# A nanobody against bacterial HPr

A phenylalanine stands out near the start of a helix in the target, flanked by a histidine and an arginine. The target is a bacterial phosphocarrier protein of the HPr family, and the binder is a nanobody, numbered sequentially along its chain.

Target sequence: MKAKGQFTIKNELGLHFRAAAMVVRTLADFRAKVSISNGSTVADARSVLDLMTLAAAPGTKVTVEAEGDDAREAVEALGALIDRNFAE

Starting nanobody: QVQLVESGGGLAKPGGSLRLSCVATGTLSGLTYMGWYRQAPGKDRELVAEIDPGGAAYYADSVKGRFTISRDDAKNAVYLQMSDLKSEDTAVYYCNILPLSIRGGREVVDDYWGQGTRVTVSS

In silico complex, binder last:
């Protein structure tokens, strides 16, 4: 099963360390393989250090892609996290 | 168990200075990211500053040039030097420490928060 969503980064420091940490912690409840892309770089969403390579500033649109039985739920959870500005 | 103890808050006049301290009790392992957040009455919590394991600092636009974050790894401490204080800096300030480690080939991150220290800036 595959799922895909597109979201806009809005928090002040973008996808900085704490934001990336919250992605990784959110995905602890899921099993799907998840990636996040800024259009030119694709990152493993289970790696804080890989996520930081996206350098996603405020206003950046990112694509979340997931594959696995809970792929849709994982994409929805990350979308909600992004909309809450990474629970900042 | 890790516990974070903040200190250094209090009352200041506009243009004044305060230095916040946060010391972790216990042992921190892995790469540690440290930061200060604040929450004013009736507002959402917001990032003030963060500092990475190598000492690179990042600041919210509202505090750039006025606040300086620093760390002392020997003491497991993070500090916030606040200068040129303004009434809009009035808030409860929270320190946050995020240890990042690798277990079984996977990144694991813990999320520690202090109880907060109050800063009031009034004329």
């Amino acid at each position: 099963m595959k799922a895909k969503g597109q979201f806009t980064i809005k928090n002040e420091l973008g996808l900085h360390f704490r934001a990336a940490a919250m992605v990784v912690r959110t995905l602890a409840d899921f099993r799907a393989k998840v990636s996040i892309s800024n259009g030119s770089t694709v990152a493993d969403a289970r790696s804080v250090l890989d996520l930081m390579t996206l350098a996603a500033a405020p206003g950046t649109k990112v694509t979340v892609e997931a594959e696995g039985d809970d792929a849709r739920e994982a994409v929805e959870a990350l979308g909600a996290l992004i909309d809450r500005n990474f629970a900042e | 168990q890790v516990q974070l103890v903040e200190s250094g808050g209090g009352l200041a006049k506009p243009g004044g200075s305060l230095r916040l301290s946060c010391v972790a009790t216990g042992t921190l392992s892995g790469l540690t990211y440290m930061g200060w957040y604040r929450q004013a009455p009736g507002k959402d919590r917001e990032l003030v500053a963060e500092i990475d394991p190598g000492g690179a600092a990042y600041y919210a636009d509202s505090v750039k040039g006025r606040f300086t974050i620093s760390r002392d790894d020997a003491k497991n401490a993070v500090y916030l030097q606040m200068s040129d204080l303004k009434s809009e800096d009035t808030a409860v300030y929270y320190c946050n420490i995020l240890p990042l480690s690798i277990r079984g080939g996977r990144e694991v991150v813990d999320d520690y928060w202090g109880q907060g220290t109050r800063v009031t800036v009034s004329s």

Every structure and outcome here is a model's prediction, not a laboratory measurement. Each trial changes the incumbent, the best design so far, and is compared with it.

## 1. E107G

Glu107 in the binder's CDR3 hydrogen-bonds to the target's Ser47 and the backbone of Val48, and rests against both. Replacing it with glycine is predicted to impair binding, so the starting design stays. The variant has no reliable pose, suggesting that the glutamate anchors the loop.

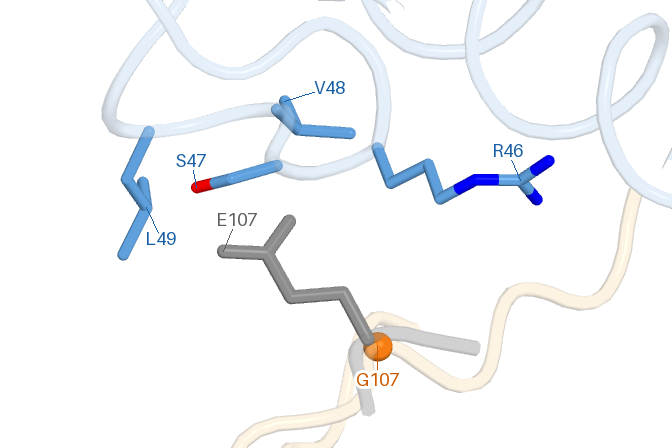
E107G overlaid on the incumbent's pose near Ser47 and Val48, with the old side chain gray, the new one orange and target residues blue. Dashes in these pictures mark polar contacts in a single prediction; the discussion ignores those that don't recur across predictions.

## 2. D111Y

The binder's Asp111, also in CDR3, forms a salt bridge with the target's Arg18 and lies against Arg25. Tyrosine is a predicted gain and is carried forward. It hydrogen-bonds to the target's Arg18 and Glu88 and contacts Met22 and Arg25. A neutral polar side chain may suit these mixed charges better than an acid.

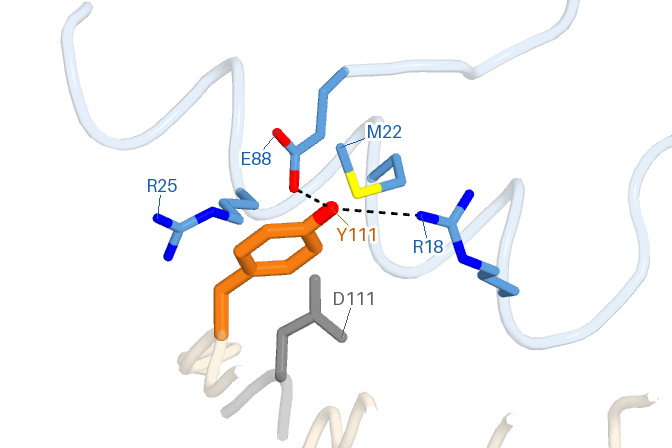
D111Y with the target's Arg18, Met22, Arg25 and Glu88.

## 3. T32M, N96D, E107Y

Thr32 in CDR1 grazes the target's Phe17, Asn96 in CDR3 grazes Arg18, and Glu107 holds the Ser47 loop. The calculation strongly disfavors the combination, which is dropped. No dependable pose emerges. Losing the glutamate is a plausible cause, though the other changes may contribute.

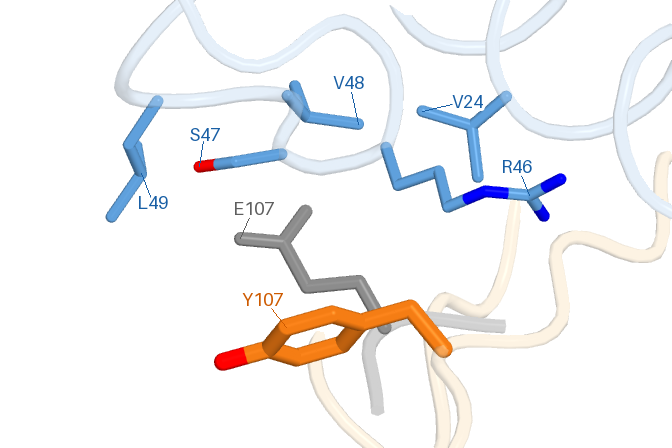
E107Y beside the target's Ser47, Val48 and Leu49.

## 4. L31M, Y33S

In CDR1, Leu31 touches the target's Phe17 and Leu49, while Tyr33 lies against Phe17 and Arg18. The variant is predicted to bind more tightly and becomes the incumbent. Met31 keeps the Phe17 contact, and Ser33 keeps both partners while adding a hydrogen bond to Arg18, which Tyr111 releases. The smaller serine may give the arginine room, but neither change is tested alone.

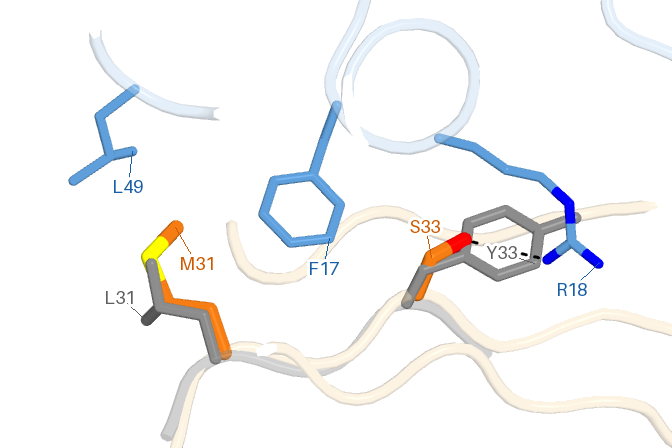
Y33S and L31M with the target's Phe17, Arg18 and Leu49.

## 5. P53Y, Y58L, Y111W

In CDR2, Pro53 meets the target's Phe17 and Tyr58 covers Leu13 and His16; Tyr111 lies against Arg25 and Glu88. Predicted binding is essentially unchanged, and the incumbent stands. Tyr53 additionally reaches the target's Met52, Leu58 gives up His16, and Trp111 trades Glu88 for Ala21 and Met22. These exchanges may cancel out.

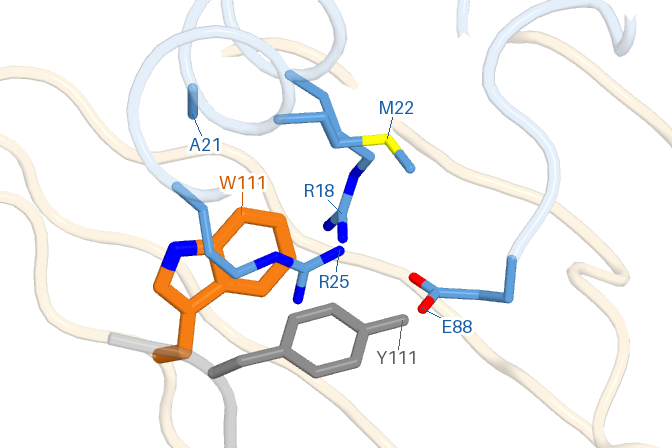
Y111W among the target's Ala21, Met22, Arg25 and Glu88.

## 6. Y58A, E107A, V109I

Tyr58 covers the target's Leu13 and His16, and Glu107 grips Ser47 and Val48. Val109 in CDR3 sits on the target's Ala21, Val24 and Arg25, with a backbone hydrogen bond to the last. A large predicted loss rules the set out. Ala58 retains only Leu13, Ala107 has no stable contact, and Ile109 keeps its packing but lacks the hydrogen bond. The missing polar anchors are the likely cost.

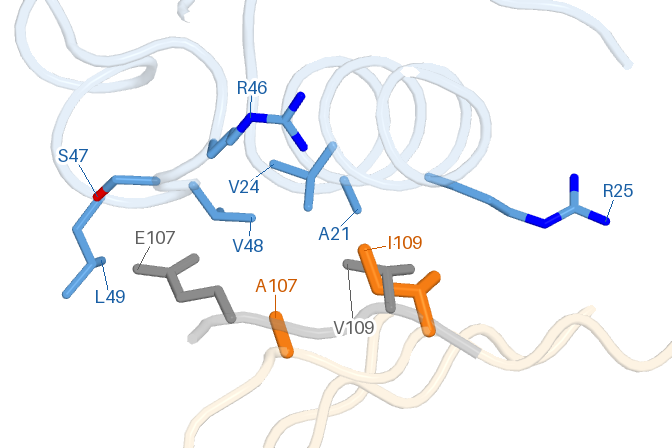
V109I and E107A near the target's Val24, Arg25, Ser47 and Val48.

## 7. L28I, Y111Q

Leu28 in CDR1 has no lasting target contact, while Tyr111 rests on the target's Arg25 and Glu88. The pair is predicted to improve binding, and both are kept. Ile28 remains off the interface; Gln111 stays against Arg25 and hydrogen-bonds to Glu88. That bond offers a plausible explanation, although an indirect effect of Ile28 cannot be excluded.

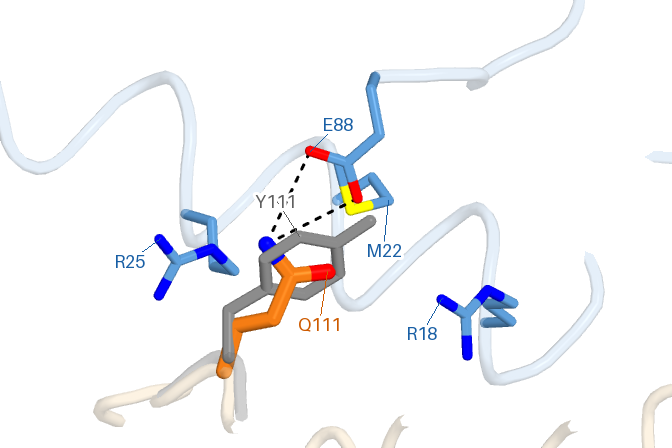
Y111Q with the target's Arg18, Arg25 and Glu88.

## 8. A56V

Ala56 in CDR2 makes no steady contact with the target. Valine leaves predicted binding about level and is not adopted. It also fails to reach the target, which probably explains the indifference.

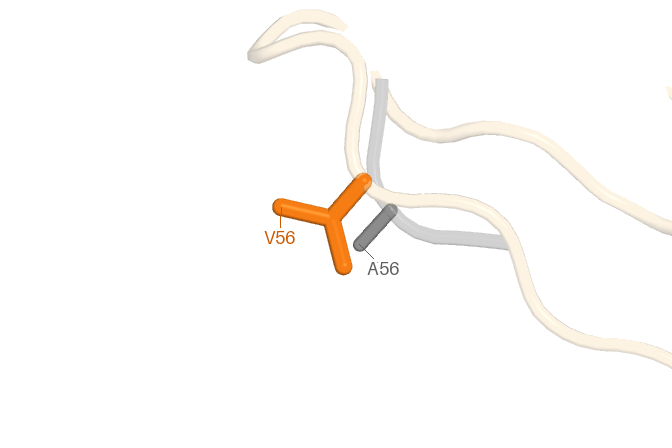
A56V, with no target residue near enough to draw.

## 9. S33Y, Y58N, Q111D

The binder's Ser33 touches the target's Phe17 and Arg18, Tyr58 now lies on Glu12 and Leu13, and Gln111 contacts Arg25 and bonds to Glu88. This variant is predicted to bind much more weakly and is discarded. The pose shifts: Tyr33 touches only Phe17, Asn58 scarcely reaches Leu13, and Asp111 pairs with Arg18. The binder's Met31 and Pro53 both leave Phe17, a disruption the new salt bridge apparently cannot offset.

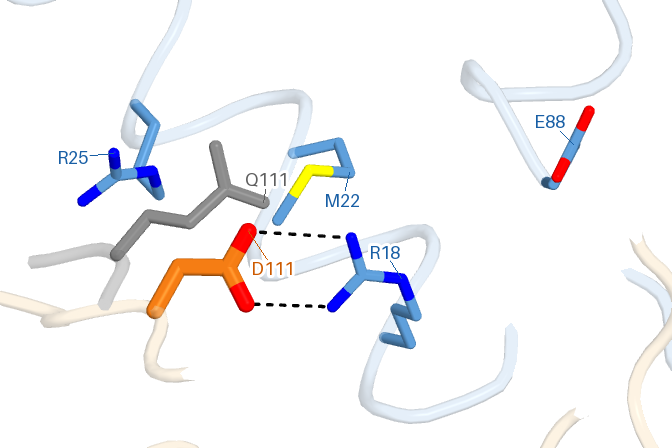
Q111D with the target's Arg18, Arg25 and Glu88.

## 10. D52Q, Y58V, Q111Y

Asp52 in CDR2 brushes the target's His16, Phe17 and Arg18. Tyr58 contacts Glu12 and Leu13, and Gln111 contacts Arg25 and Glu88. The calculation disfavors the variant, leaving the incumbent in place. Gln52 meets His16 and bonds to the Arg18 backbone, Val58 keeps both partners, and Tyr111 bonds to Arg18 and Glu88. The framework's Tyr37 stops packing against Arg18, but the contacts do not clearly explain the result.

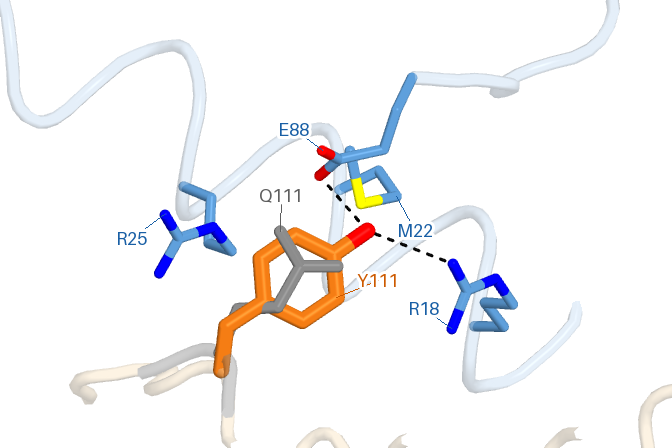
Q111Y beside the target's Arg18, Met22, Arg25 and Glu88.

## 11. M34Y, Y58N

Met34 in CDR1 has no consistent target contact, and Tyr58 rests on the target's Glu12 and Leu13. The outcome is a predicted tie, so neither change is retained. Tyr34 just reaches Arg18, and Asn58 keeps Leu13 alone. The ring at position 58 appears dispensable in this setting.

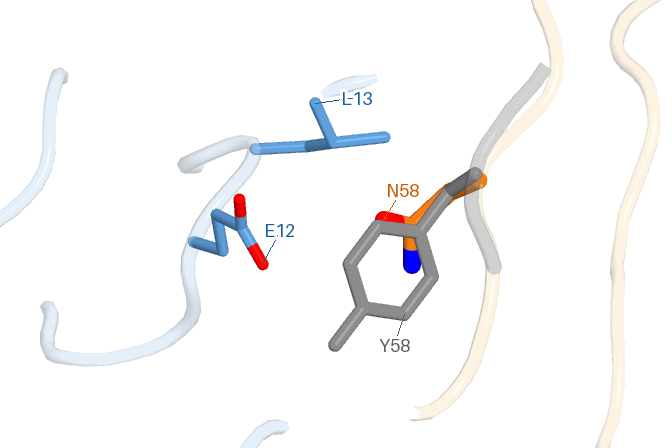
Y58N next to the target's Glu12 and Leu13.

## 12. T32D, P53L, L98P

Thr32 skims the target's Phe17, Pro53 presses against it, and Leu98 in CDR3 lies on Arg18 and Met22. Together the changes are predicted to impair binding severely and are rejected. The model finds no convincing pose. Proline could distort CDR3, and aspartate may sit poorly beside Phe17, but their effects cannot be separated.

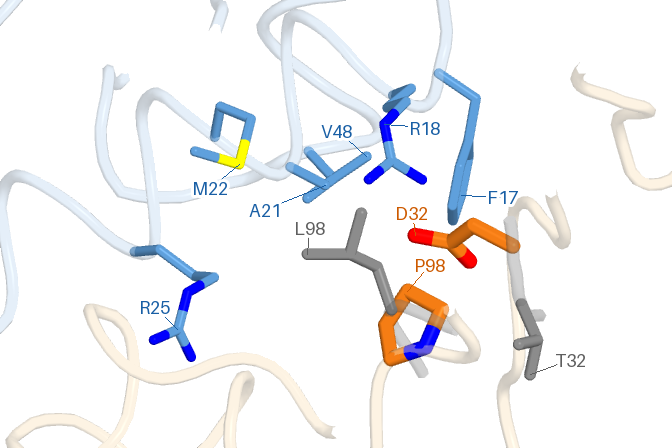
L98P and T32D overlaid on the incumbent's pose near the target's Phe17, Arg18 and Met22.

## 13. I102Y

Ile102 in CDR3 has no stable partner on the target. The calculation shows no real preference for tyrosine, and the incumbent remains. The new ring only grazes the target's Leu49, probably too lightly to matter.

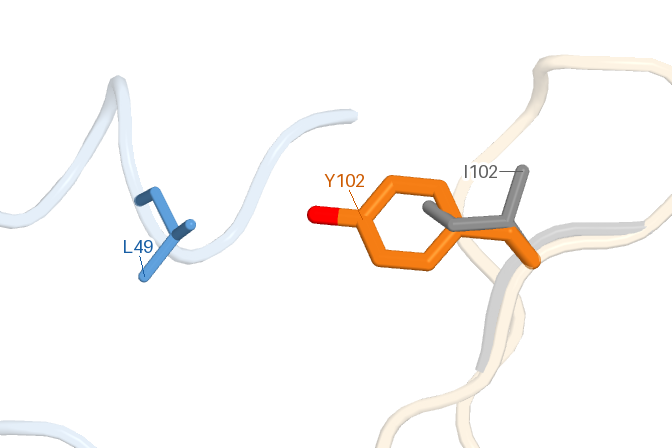
I102Y near the target's Leu49.

## 14. Q111D

The binder's Gln111 lies against the target's Arg25 and hydrogen-bonds to Glu88. Aspartate brings a predicted loss, so glutamine stays. Both contacts disappear, and the new carboxylate sits near that of Glu88. This isolated change supports a preference for a neutral side chain that can donate a hydrogen bond.

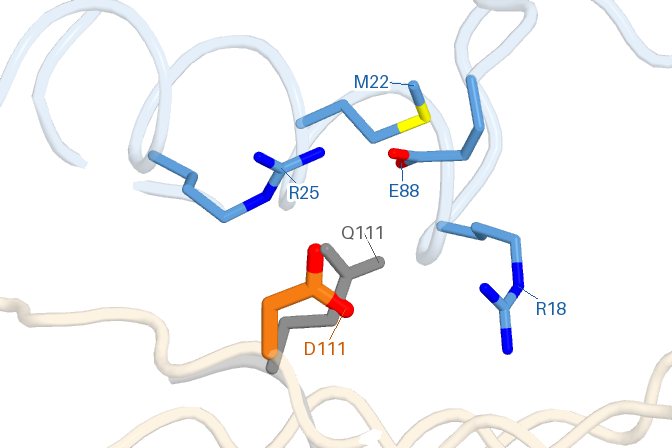
Q111D among the target's Arg18, Met22, Arg25 and Glu88.

## 15. S29F, Y58N

Ser29 in CDR1 makes no persistent target contact, while Tyr58 touches the target's Glu12 and Leu13. The pair is heavily disfavored by the calculation and set aside. No trustworthy pose results. Since Asn58 is tolerated in trial 11, suspicion falls on Phe29, whose bulk might reshape CDR1.

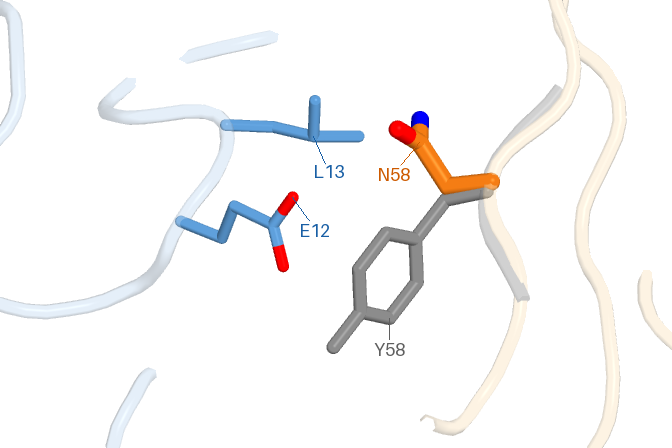
Y58N overlaid on the incumbent's pose beside the target's Glu12 and Leu13.

## 16. Y58N, Q111D

Tyr58 sits on the target's Glu12 and Leu13, and Gln111 spans Arg25 and Glu88. The variant is predicted to bind more weakly and is not kept. Asn58 retains Leu13, while Asp111 forms a salt bridge with Arg25 and has no bond to Glu88. Aspartate alone is also a predicted loss, so it probably accounts for this one despite the ion pair.

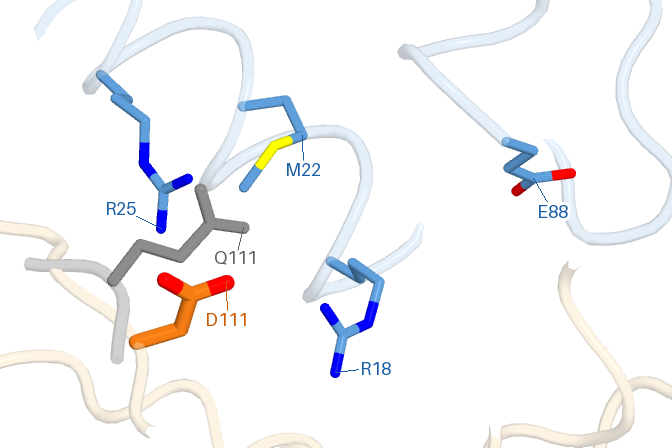
Q111D with the target's Arg25 and Glu88.

## 17. Y58N, P99R, I102Y

Tyr58 contacts the target's Glu12 and Leu13; Pro99 and Ile102 in CDR3 have no steady partners. The result is a predicted gain, and all three changes are adopted. Asn58 touches Leu13, Tyr102 brushes Leu49, and Arg99 stays off the target. Elsewhere, the binder's Glu50 gains a salt bridge with Arg18 as Tyr37 and Asn96 lose their hydrogen bonds to it, and Leu100 gains contact with Leu49. Replacing proline may let CDR3 settle differently, but no variant isolates that change.

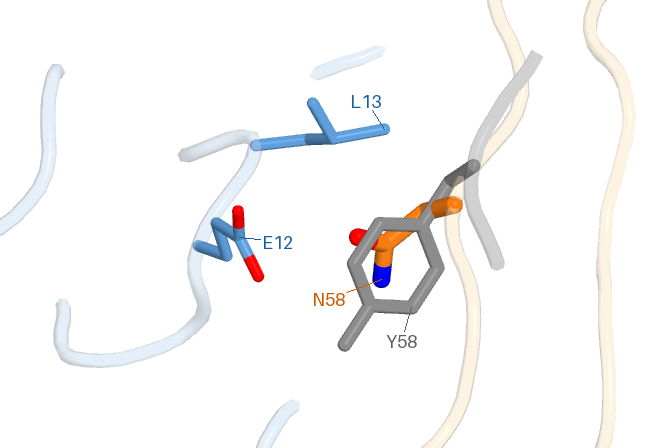
Y58N with the target's Glu12 and Leu13.

## The resulting design

The best design is that of trial 17, carrying L28I, L31M, Y33S, Y58N, P99R, I102Y and D111Q. Its interface is confidently modelled, and it is predicted to bind far more tightly than the starting nanobody.

Final nanobody: QVQLVESGGGLAKPGGSLRLSCVATGTISGMTSMGWYRQAPGKDRELVAEIDPGGAANYADSVKGRFTISRDDAKNAVYLQMSDLKSEDTAVYYCNILRLSYRGGREVVDQYWGQGTRVTVSS

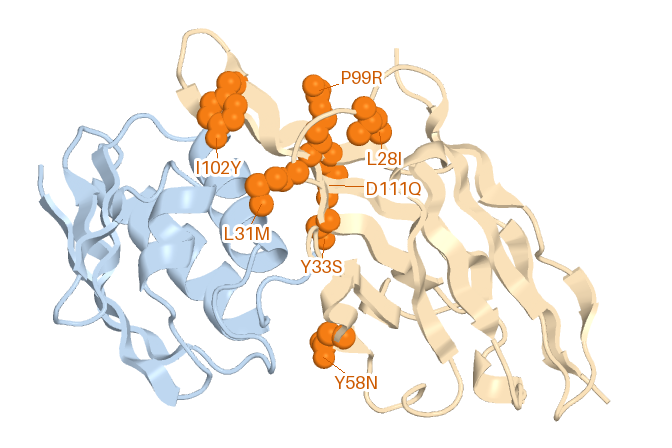
The final complex, with the target pale blue, the binder pale orange and side chains that differ from the start as orange spheres.

## What the target wants

The predictions favor nonpolar cover for the target's Phe17, supplied by the binder's Met31, Pro53 and Leu100, with Leu100 also reaching Val48 and Leu49. The binder's Leu98 and Val109 extend this aliphatic surface over the helix from Arg18 to Arg25. The target's Arg18 lies against a small side chain, Ser33, and pairs with an acid, Glu50, which also bonds to His16.

The clearest preferences are for glutamate at binder position 107, bonding to the target's Ser47 and the Val48 backbone, and a neutral polar residue such as glutamine at 111, near Arg25 and Glu88. Position 58 appears more permissive, and the single changes at 56 and 102 make little difference.

The calculations argue against removing Glu107 or placing aspartate at 111, even where it can form a salt bridge. Phenylalanine at 29, proline at 98 and replacements of Thr32 also warrant caution, though each is tested only alongside other changes.